# Designing a minibinder against a phage tail assembly protein

The chemical problem at this site was to cover a mixed surface with one small scaffold. Greasy side chains lay among threonines and a glutamine on the target's helices, and the adjoining loop ran from hydrophobic residues into polar and acidic ones. A binder had to bury the nonpolar parts without stranding polar groups away from water.

The target was a phage tail assembly protein from Psychromonas, possibly just one domain of it: MVNKITKKVELIKPIDVEEGEPIKSVELREPRAGEMRGLSFTNIMQLDVDTMTVLIPRISDLTERQMLNLSPVNMTPLFTGVVGFFVHIDSPSE

The starting design was an 86-residue helical minibinder: SEEEEVSEEERAELESYIEEVDLYLEEVERRNPRIAREIRRALERLEKRMSPRRLRRLYFFTVRFFEKFGGQEENLKTLLKTLREI

Folding the sequences together gives this model.
Amino acid sequence: MVNKITKKVELIKPIDVEEGEPIKSVELREPRAGEMRGLSFTNIMQLDVDTMTVLIPRISDLTERQMLNLSPVNMTPLFTGVVGFFVHIDSPSE
Amino acid sequence: SEEEEVSEEERAELESYIEEVDLYLEEVERRNPRIAREIRRALERLEKRMSPRRLRRLYFFTVRFFEKFGGQEENLKTLLKTLREI
């Protein structure tokens, strides 16, 4: 965990779970080549729902089932959180 | 370096995306001039710190964001937060 880039995404509408408190935020890990397998960079950058439904479970604790039932309002924070890994300036301290 | 060898076509694409974003921001400005100004400011800061290739990626994403999500103020707030976090 110390060597991984992550970001916390706050959800607009909490995700209900069978046991425990609803999920209010999601921790996303920076995608690596393994998580990108079979996926298109262009589709990620254009916010393609099918691509994100596959990618986000690979880089977070959300399941594919939770993504398939995702409230539309939560797509914006999650998808933009993912895109930020591909366009950020790497290091603010340059 | 790869960043210095951005093609003429890639530069033209970047310029086209910038123009599209500007048109979207003019529409946003009519509804919420403050958020439009803040988004412009965030993009300007990133333009100073990004290579042309990274800027093309940023603006491609931003165009697609406006196309899919730009009609609602809450989504524009999320865009601004995203741009500030980059």

All structures and binding outcomes here were computational predictions, and none was measured. Each mutant was made from the baseline, meaning the best design up to that point, and compared with it. Substitutions always refer to the binder.

## Helix 3 and the loop leading into it

With F61I in the binder, the complex was predicted to be much less stable. F61, on helix 3, had rested against the target's L47, T80 and V83, and the mutant could not be placed reliably on the target. Isoleucine is hydrophobic too, but it is shorter and branches near the backbone, so it probably could not span the same patch.

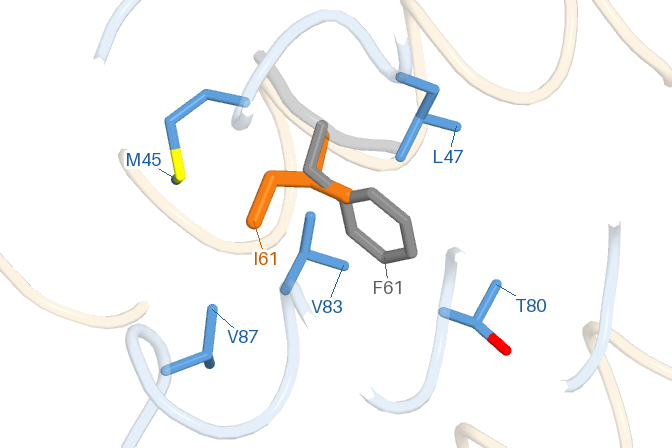
F61I beside target residues M45, L47, T80, V83 and V87, with the old side chain in gray, the new one in orange and the target's residues in blue. In every panel, a dashed line is a polar contact in that particular model; the text goes by what most predictions agree on, which may be fewer bonds.

Upon F65M, the modelled complex formed far less readily. F65 sat one turn along the helix, covering the target's L47, T76 and T80. With methionine there, no trustworthy binding mode emerged. A flexible chain may be a poor replacement for a flat, rigid ring that can lie across leucine and threonine methyl groups.

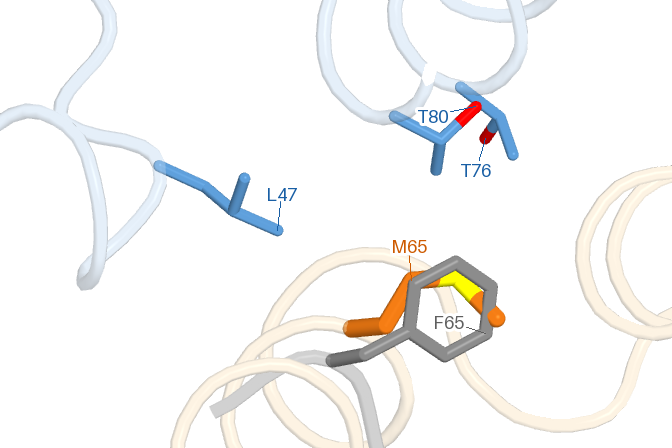
F65M with target residues L47, T76 and T80.

Following M50V, the target was predicted to be bound about as well as by the baseline. In the loop before helix 3, valine leaned on the target's I89 as methionine had, suggesting that a smaller hydrophobe sufficed. The salt bridge from binder R54 to target D90 and the contact from binder T78 to target P77 disappeared at no evident cost. M50V was not carried forward.

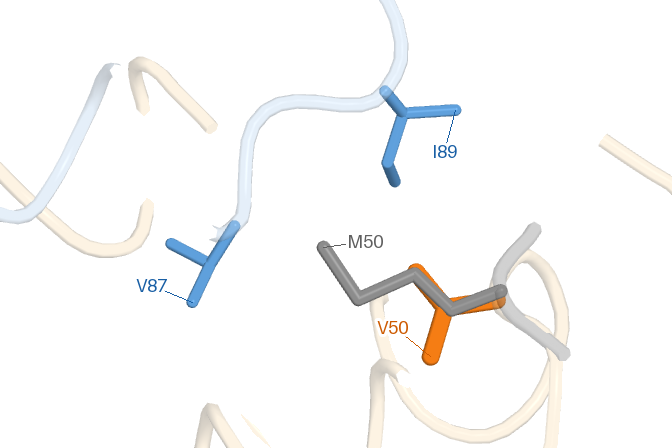
M50V with target residues V87 and I89.

R64Q was expected to lower affinity for the target. Arginine and glutamine both lay against the target's Q46 from helix 3, so the local contact did not explain the result. The salt bridge between binder R54 and target D90 was lost, but M50V had lost it without a penalty. Arginine's length or charge may have contributed.

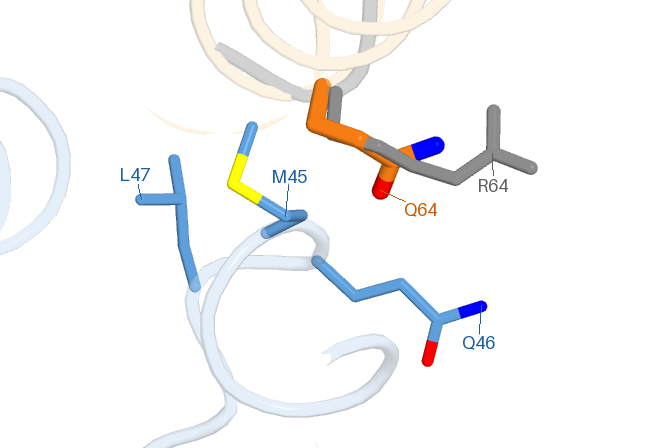
R64Q with target residues M45, Q46 and L47.

Once the binder acquired L58Q, the computed complex was much less stable. L58, also on helix 3, had made a nonpolar contact with the target's V87, and the mutant's placement was uncertain. A valine side chain offers an amide nothing to hydrogen bond with, so burying glutamine against it would probably be costly.

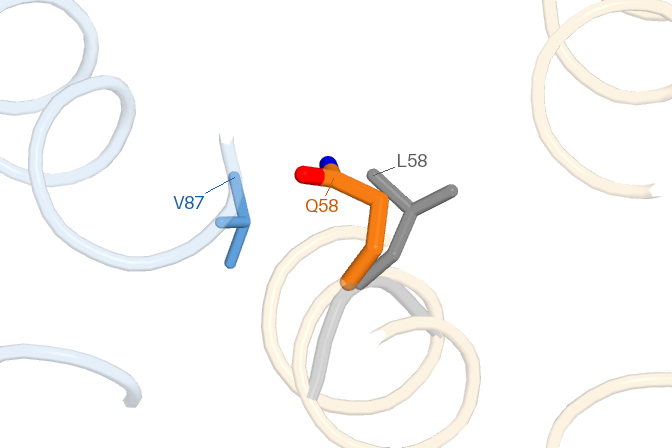
L58Q with target residue V87, the mutant laid onto the earlier design's pose.

## Where helices 3 and 4 meet the target's threonines

Upon the double substitution F65Q/T82L, the predicted complex formed far less readily. It removed both the ring covering the target's L47, T76 and T80 and a helix 4 threonine that touched and hydrogen bonded to target T80. No dependable arrangement remained to inspect. The result was consistent with a need for the ring at position 65, but the two effects could not be separated.

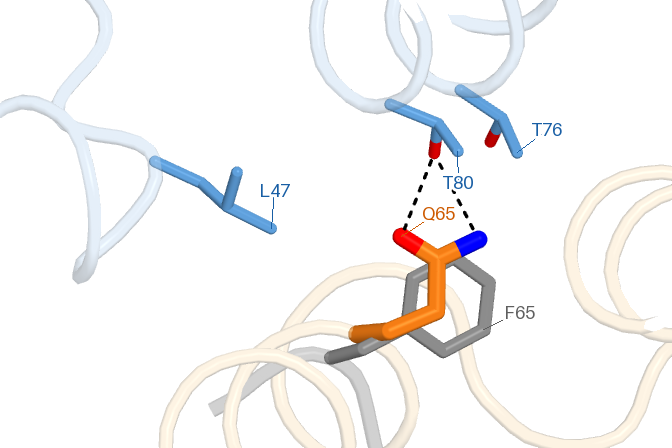
F65Q, from the double mutant, with target residues L47, T76 and T80.

Following T82V alone, the target was predicted to be bound worse than by the baseline. Valine has nearly the shape of threonine but lacks the hydroxyl, as did leucine in the double mutant. The likely cost was the hydrogen bond to the target's T80, although this model was too uncertain to confirm it.

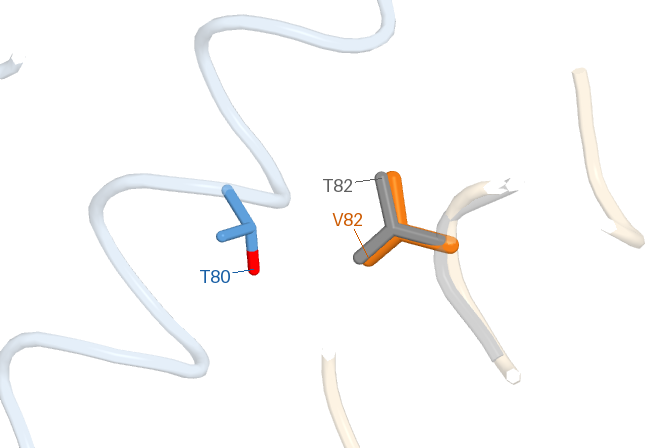
T82V with target residue T80.

F69V was expected to weaken binding. F69, on helix 3, had reached the target's L47, M75 and T76, whereas valine reached only T76. Binder K68 and T78 picked up contacts with target Q46 and T80, respectively. However, T78 left target P77, and the hydrogen bonds from binder N75 and T82 to target T76 and T80 were lost. Shrinking the ring seemed to have unsettled helix 4 as well.

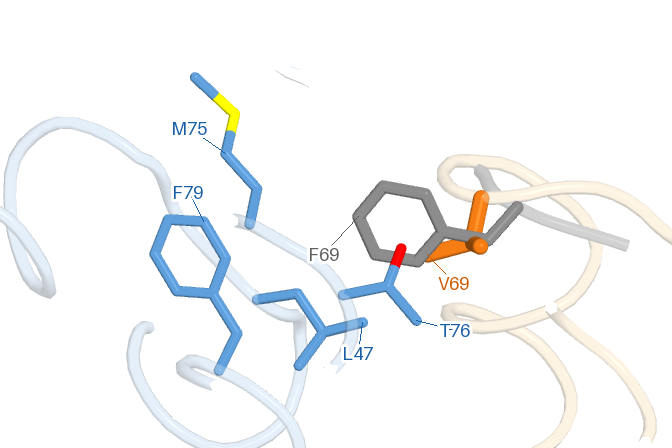
F69V with target residues L47, M75, T76 and F79.

With F69S at the same position, the modelled complex was much less stable, and the binder had no well-defined place on the target. Serine is smaller still and polar, ill suited to covering the target's L47 and M75. The order of phenylalanine, valine and serine suggested that this position depended on nonpolar bulk.

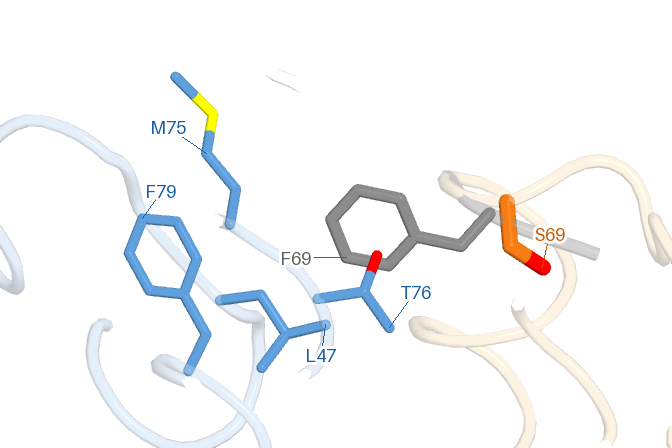
F69S with target residues L47, M75, T76 and F79.

## The beginning of helix 3

Upon R57Y, the predicted complex formed more readily. Arginine had lain against the target's F41, and tyrosine kept that partner, so no new contact accounted for the gain. An aromatic ring plausibly offered the phenylalanine a broader, more rigid surface without bringing a charge along. R57Y became the baseline.

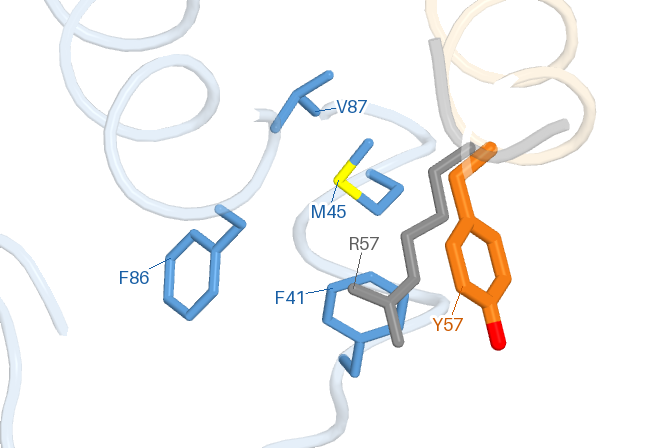
R57Y with target residues F41, M45, F86 and V87.

Following R54G, the target was predicted to be bound less well than by this new baseline. R54 had formed a salt bridge with the target's D90 and a hydrogen bond to the backbone of its H88. Glycine only grazed D90, and binder I86 lost touch with target H88. Removing the side chain probably loosened the hold on this loop, and glycine may also have destabilized the helix.

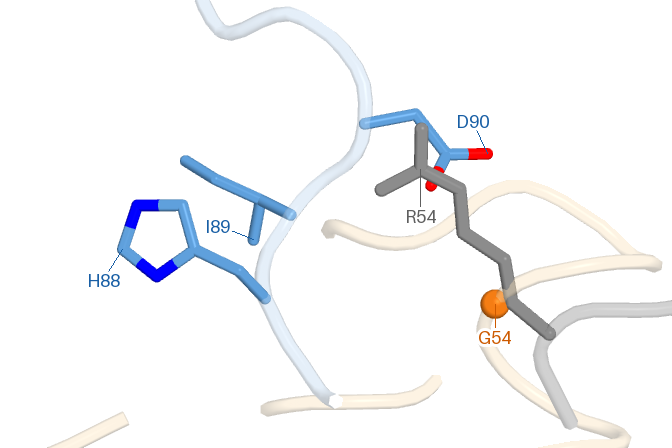
R54G with target residues H88, I89 and D90.

## Helix 4, the binder's C terminus and the neighboring rim

N75A was expected to reduce affinity. N75, on helix 4, had both nestled against the target's T76 and hydrogen bonded to it, while alanine hardly reached it. A short amide is a natural partner for a threonine hydroxyl, and a methyl group apparently could not stand in for it.

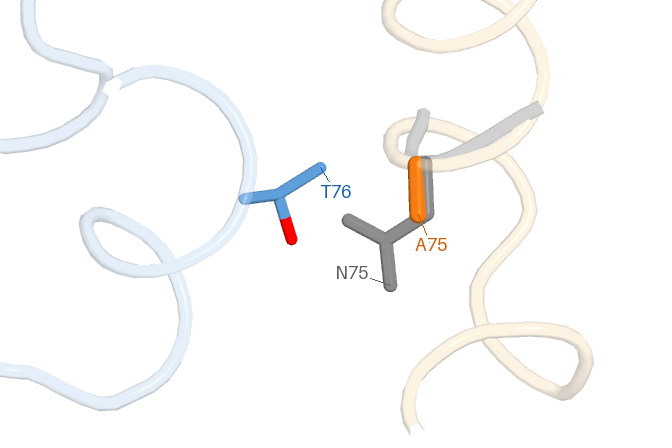
N75A with target residue T76.

With I86T at the binder's C terminus, the complex was predicted to be much less stable. Threonine kept isoleucine's contacts with the target's V87 and H88 and even added a backbone hydrogen bond to H88, while binder R54 gained one to the backbone of target V87. Yet binder R49 and M50 both came away from target I89, and binder T82 lost its hydrogen bond to target T80. The new polar contacts apparently did not repay those losses.

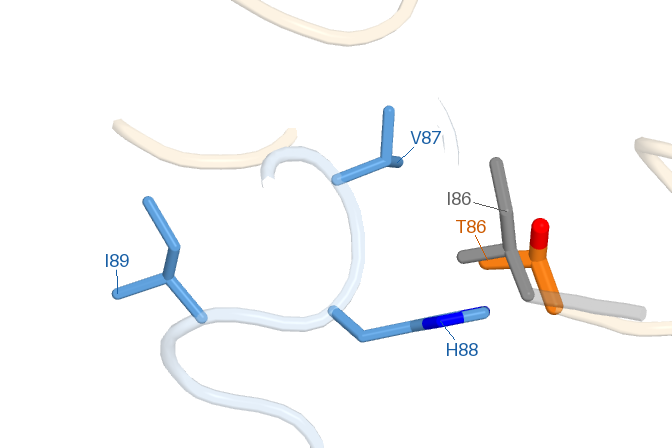
I86T with target residues V87, H88 and I89.

Upon I86E, the modelled complex formed less readily. Glutamate made no lasting contact with the target. Binder Y57 reached target M45, binder K68 bonded to the backbone of target Q46, and the backbone of binder T82 bonded to target H88, but R49 and M50 again left the target's I89. Both polar replacements thus suggested that isoleucine helped hold the target's loop in position. The contacts did not clearly explain why threonine fared worse than glutamate.

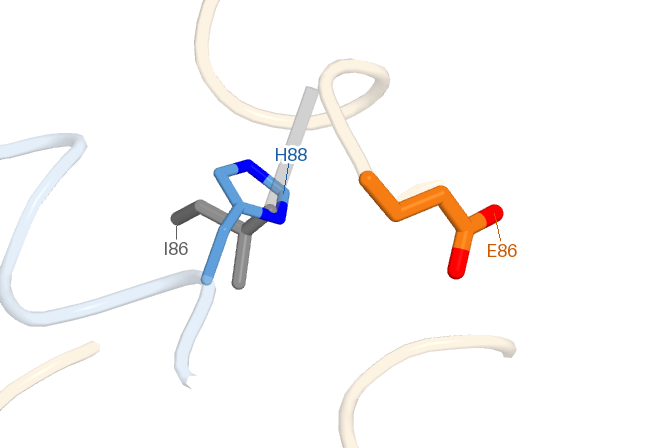
I86E with target residue H88, the old binder laid onto the new pose.

Following K68H, the target was predicted to be bound far worse than by the baseline. K68, on helix 3, had lain along the target's L47, and the mutant gave no credible docked structure. Lysine can lend its hydrocarbon stem to a leucine while keeping its charge in water, which a short, rigid imidazole probably could not imitate.

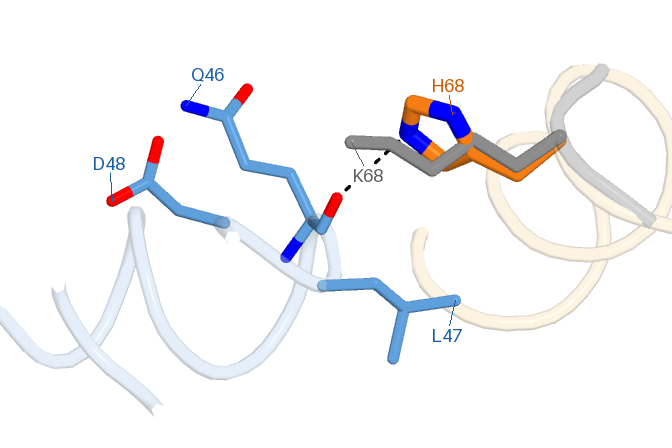
K68H with target residues Q46, L47 and D48.

T78I was expected to raise affinity for the target. In the baseline, this helix 4 threonine touched only the target's T76 and made no hydrogen bond to it. Isoleucine extended the contact to target P77 and T80, apparently trading a dispensable hydroxyl for useful nonpolar surface. T78I joined R57Y in the baseline.

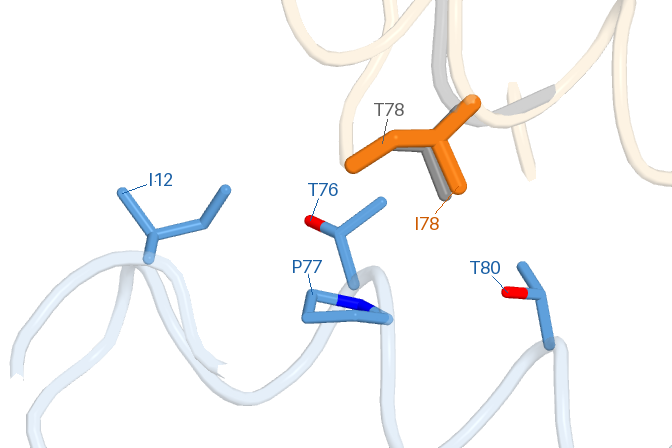
T78I with target residues I12, T76, P77 and T80.

## Helix 1 and the contacts with the target's loop

When the binder acquired L23R/R54N, the computed complex became more stable. Position 23, on helix 1, had no consistent target contact before or after. In this baseline R54 had lain against the target's D90, formed salt bridges with D90 and E94, and bonded to the backbone of its I89. Asparagine instead hydrogen bonded to D90 and the backbone of H88.

Binder S51 also gained a hydrogen bond to target D90, and binder L58 regained target V87, while binder I86 lost target H88. A shorter polar side chain may have let the loop settle closer, an option glycine's lack of a side chain would not have supported with hydrogen bonds. Neither substitution was tested alone, however, so an indirect effect of L23R remained possible. Both were kept.

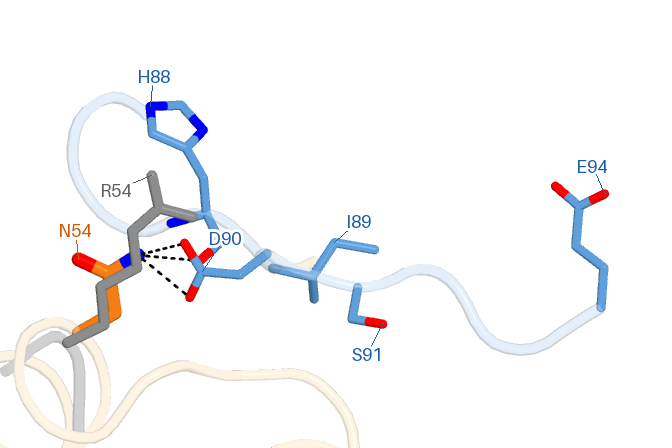
R54N, from the double mutant, with target residues H88, I89, D90, S91 and E94.

## The interface as a whole

The best design overall carried L23R/R54N/R57Y/T78I. It was predicted to bind far better than the starting design, and its interface was modelled with confidence.

Its sequence was: SEEEEVSEEERAELESYIEEVDRYLEEVERRNPRIAREIRRALERLEKRMSPRNLRYLYFFTVRFFEKFGGQEENLKILLKTLREI

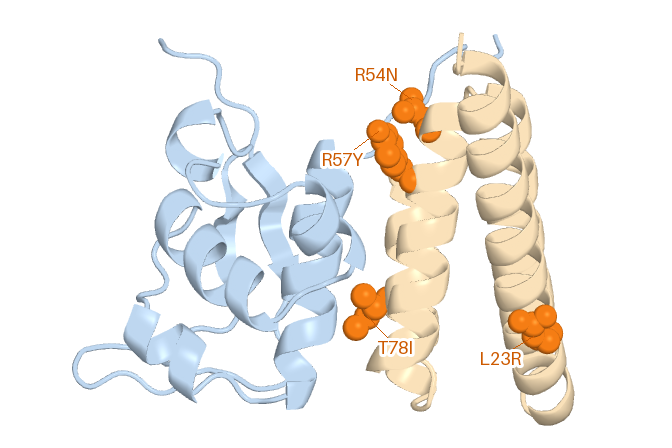
The whole final complex, with the target in pale blue, the binder in pale orange and the side chains that differ from the start as orange spheres.

The predictions favored an aromatic center on helix 3, with binder F61, F65 and F69 surrounding the target's L47 and covering its M75, T76, T80 and V83. Around it they favored tyrosine at 57 against target F41, leucine at 58 against target V87, and isoleucine at 78 over target T76 and P77. The long, charged R64 and K68 were preferred beside target Q46 and L47. Binder F60 also covered target T42, M45 and Q46, but was never varied.

Polar groups were favored where they had partners, as binder N75 did in target T76. Threonine was preferred at 82, although its hydrogen bond to target T80 was absent from the final model. The target's loop was best met by isoleucine at 86, methionine or valine at 50, and a hydrogen-bonding side chain at 54, which did not have to be charged. The changes to avoid, on these predictions, were replacing the central rings with smaller or more flexible side chains, making positions 58 or 86 polar, shortening 64 or 68, and stripping the polar groups from 54, 75 or 82.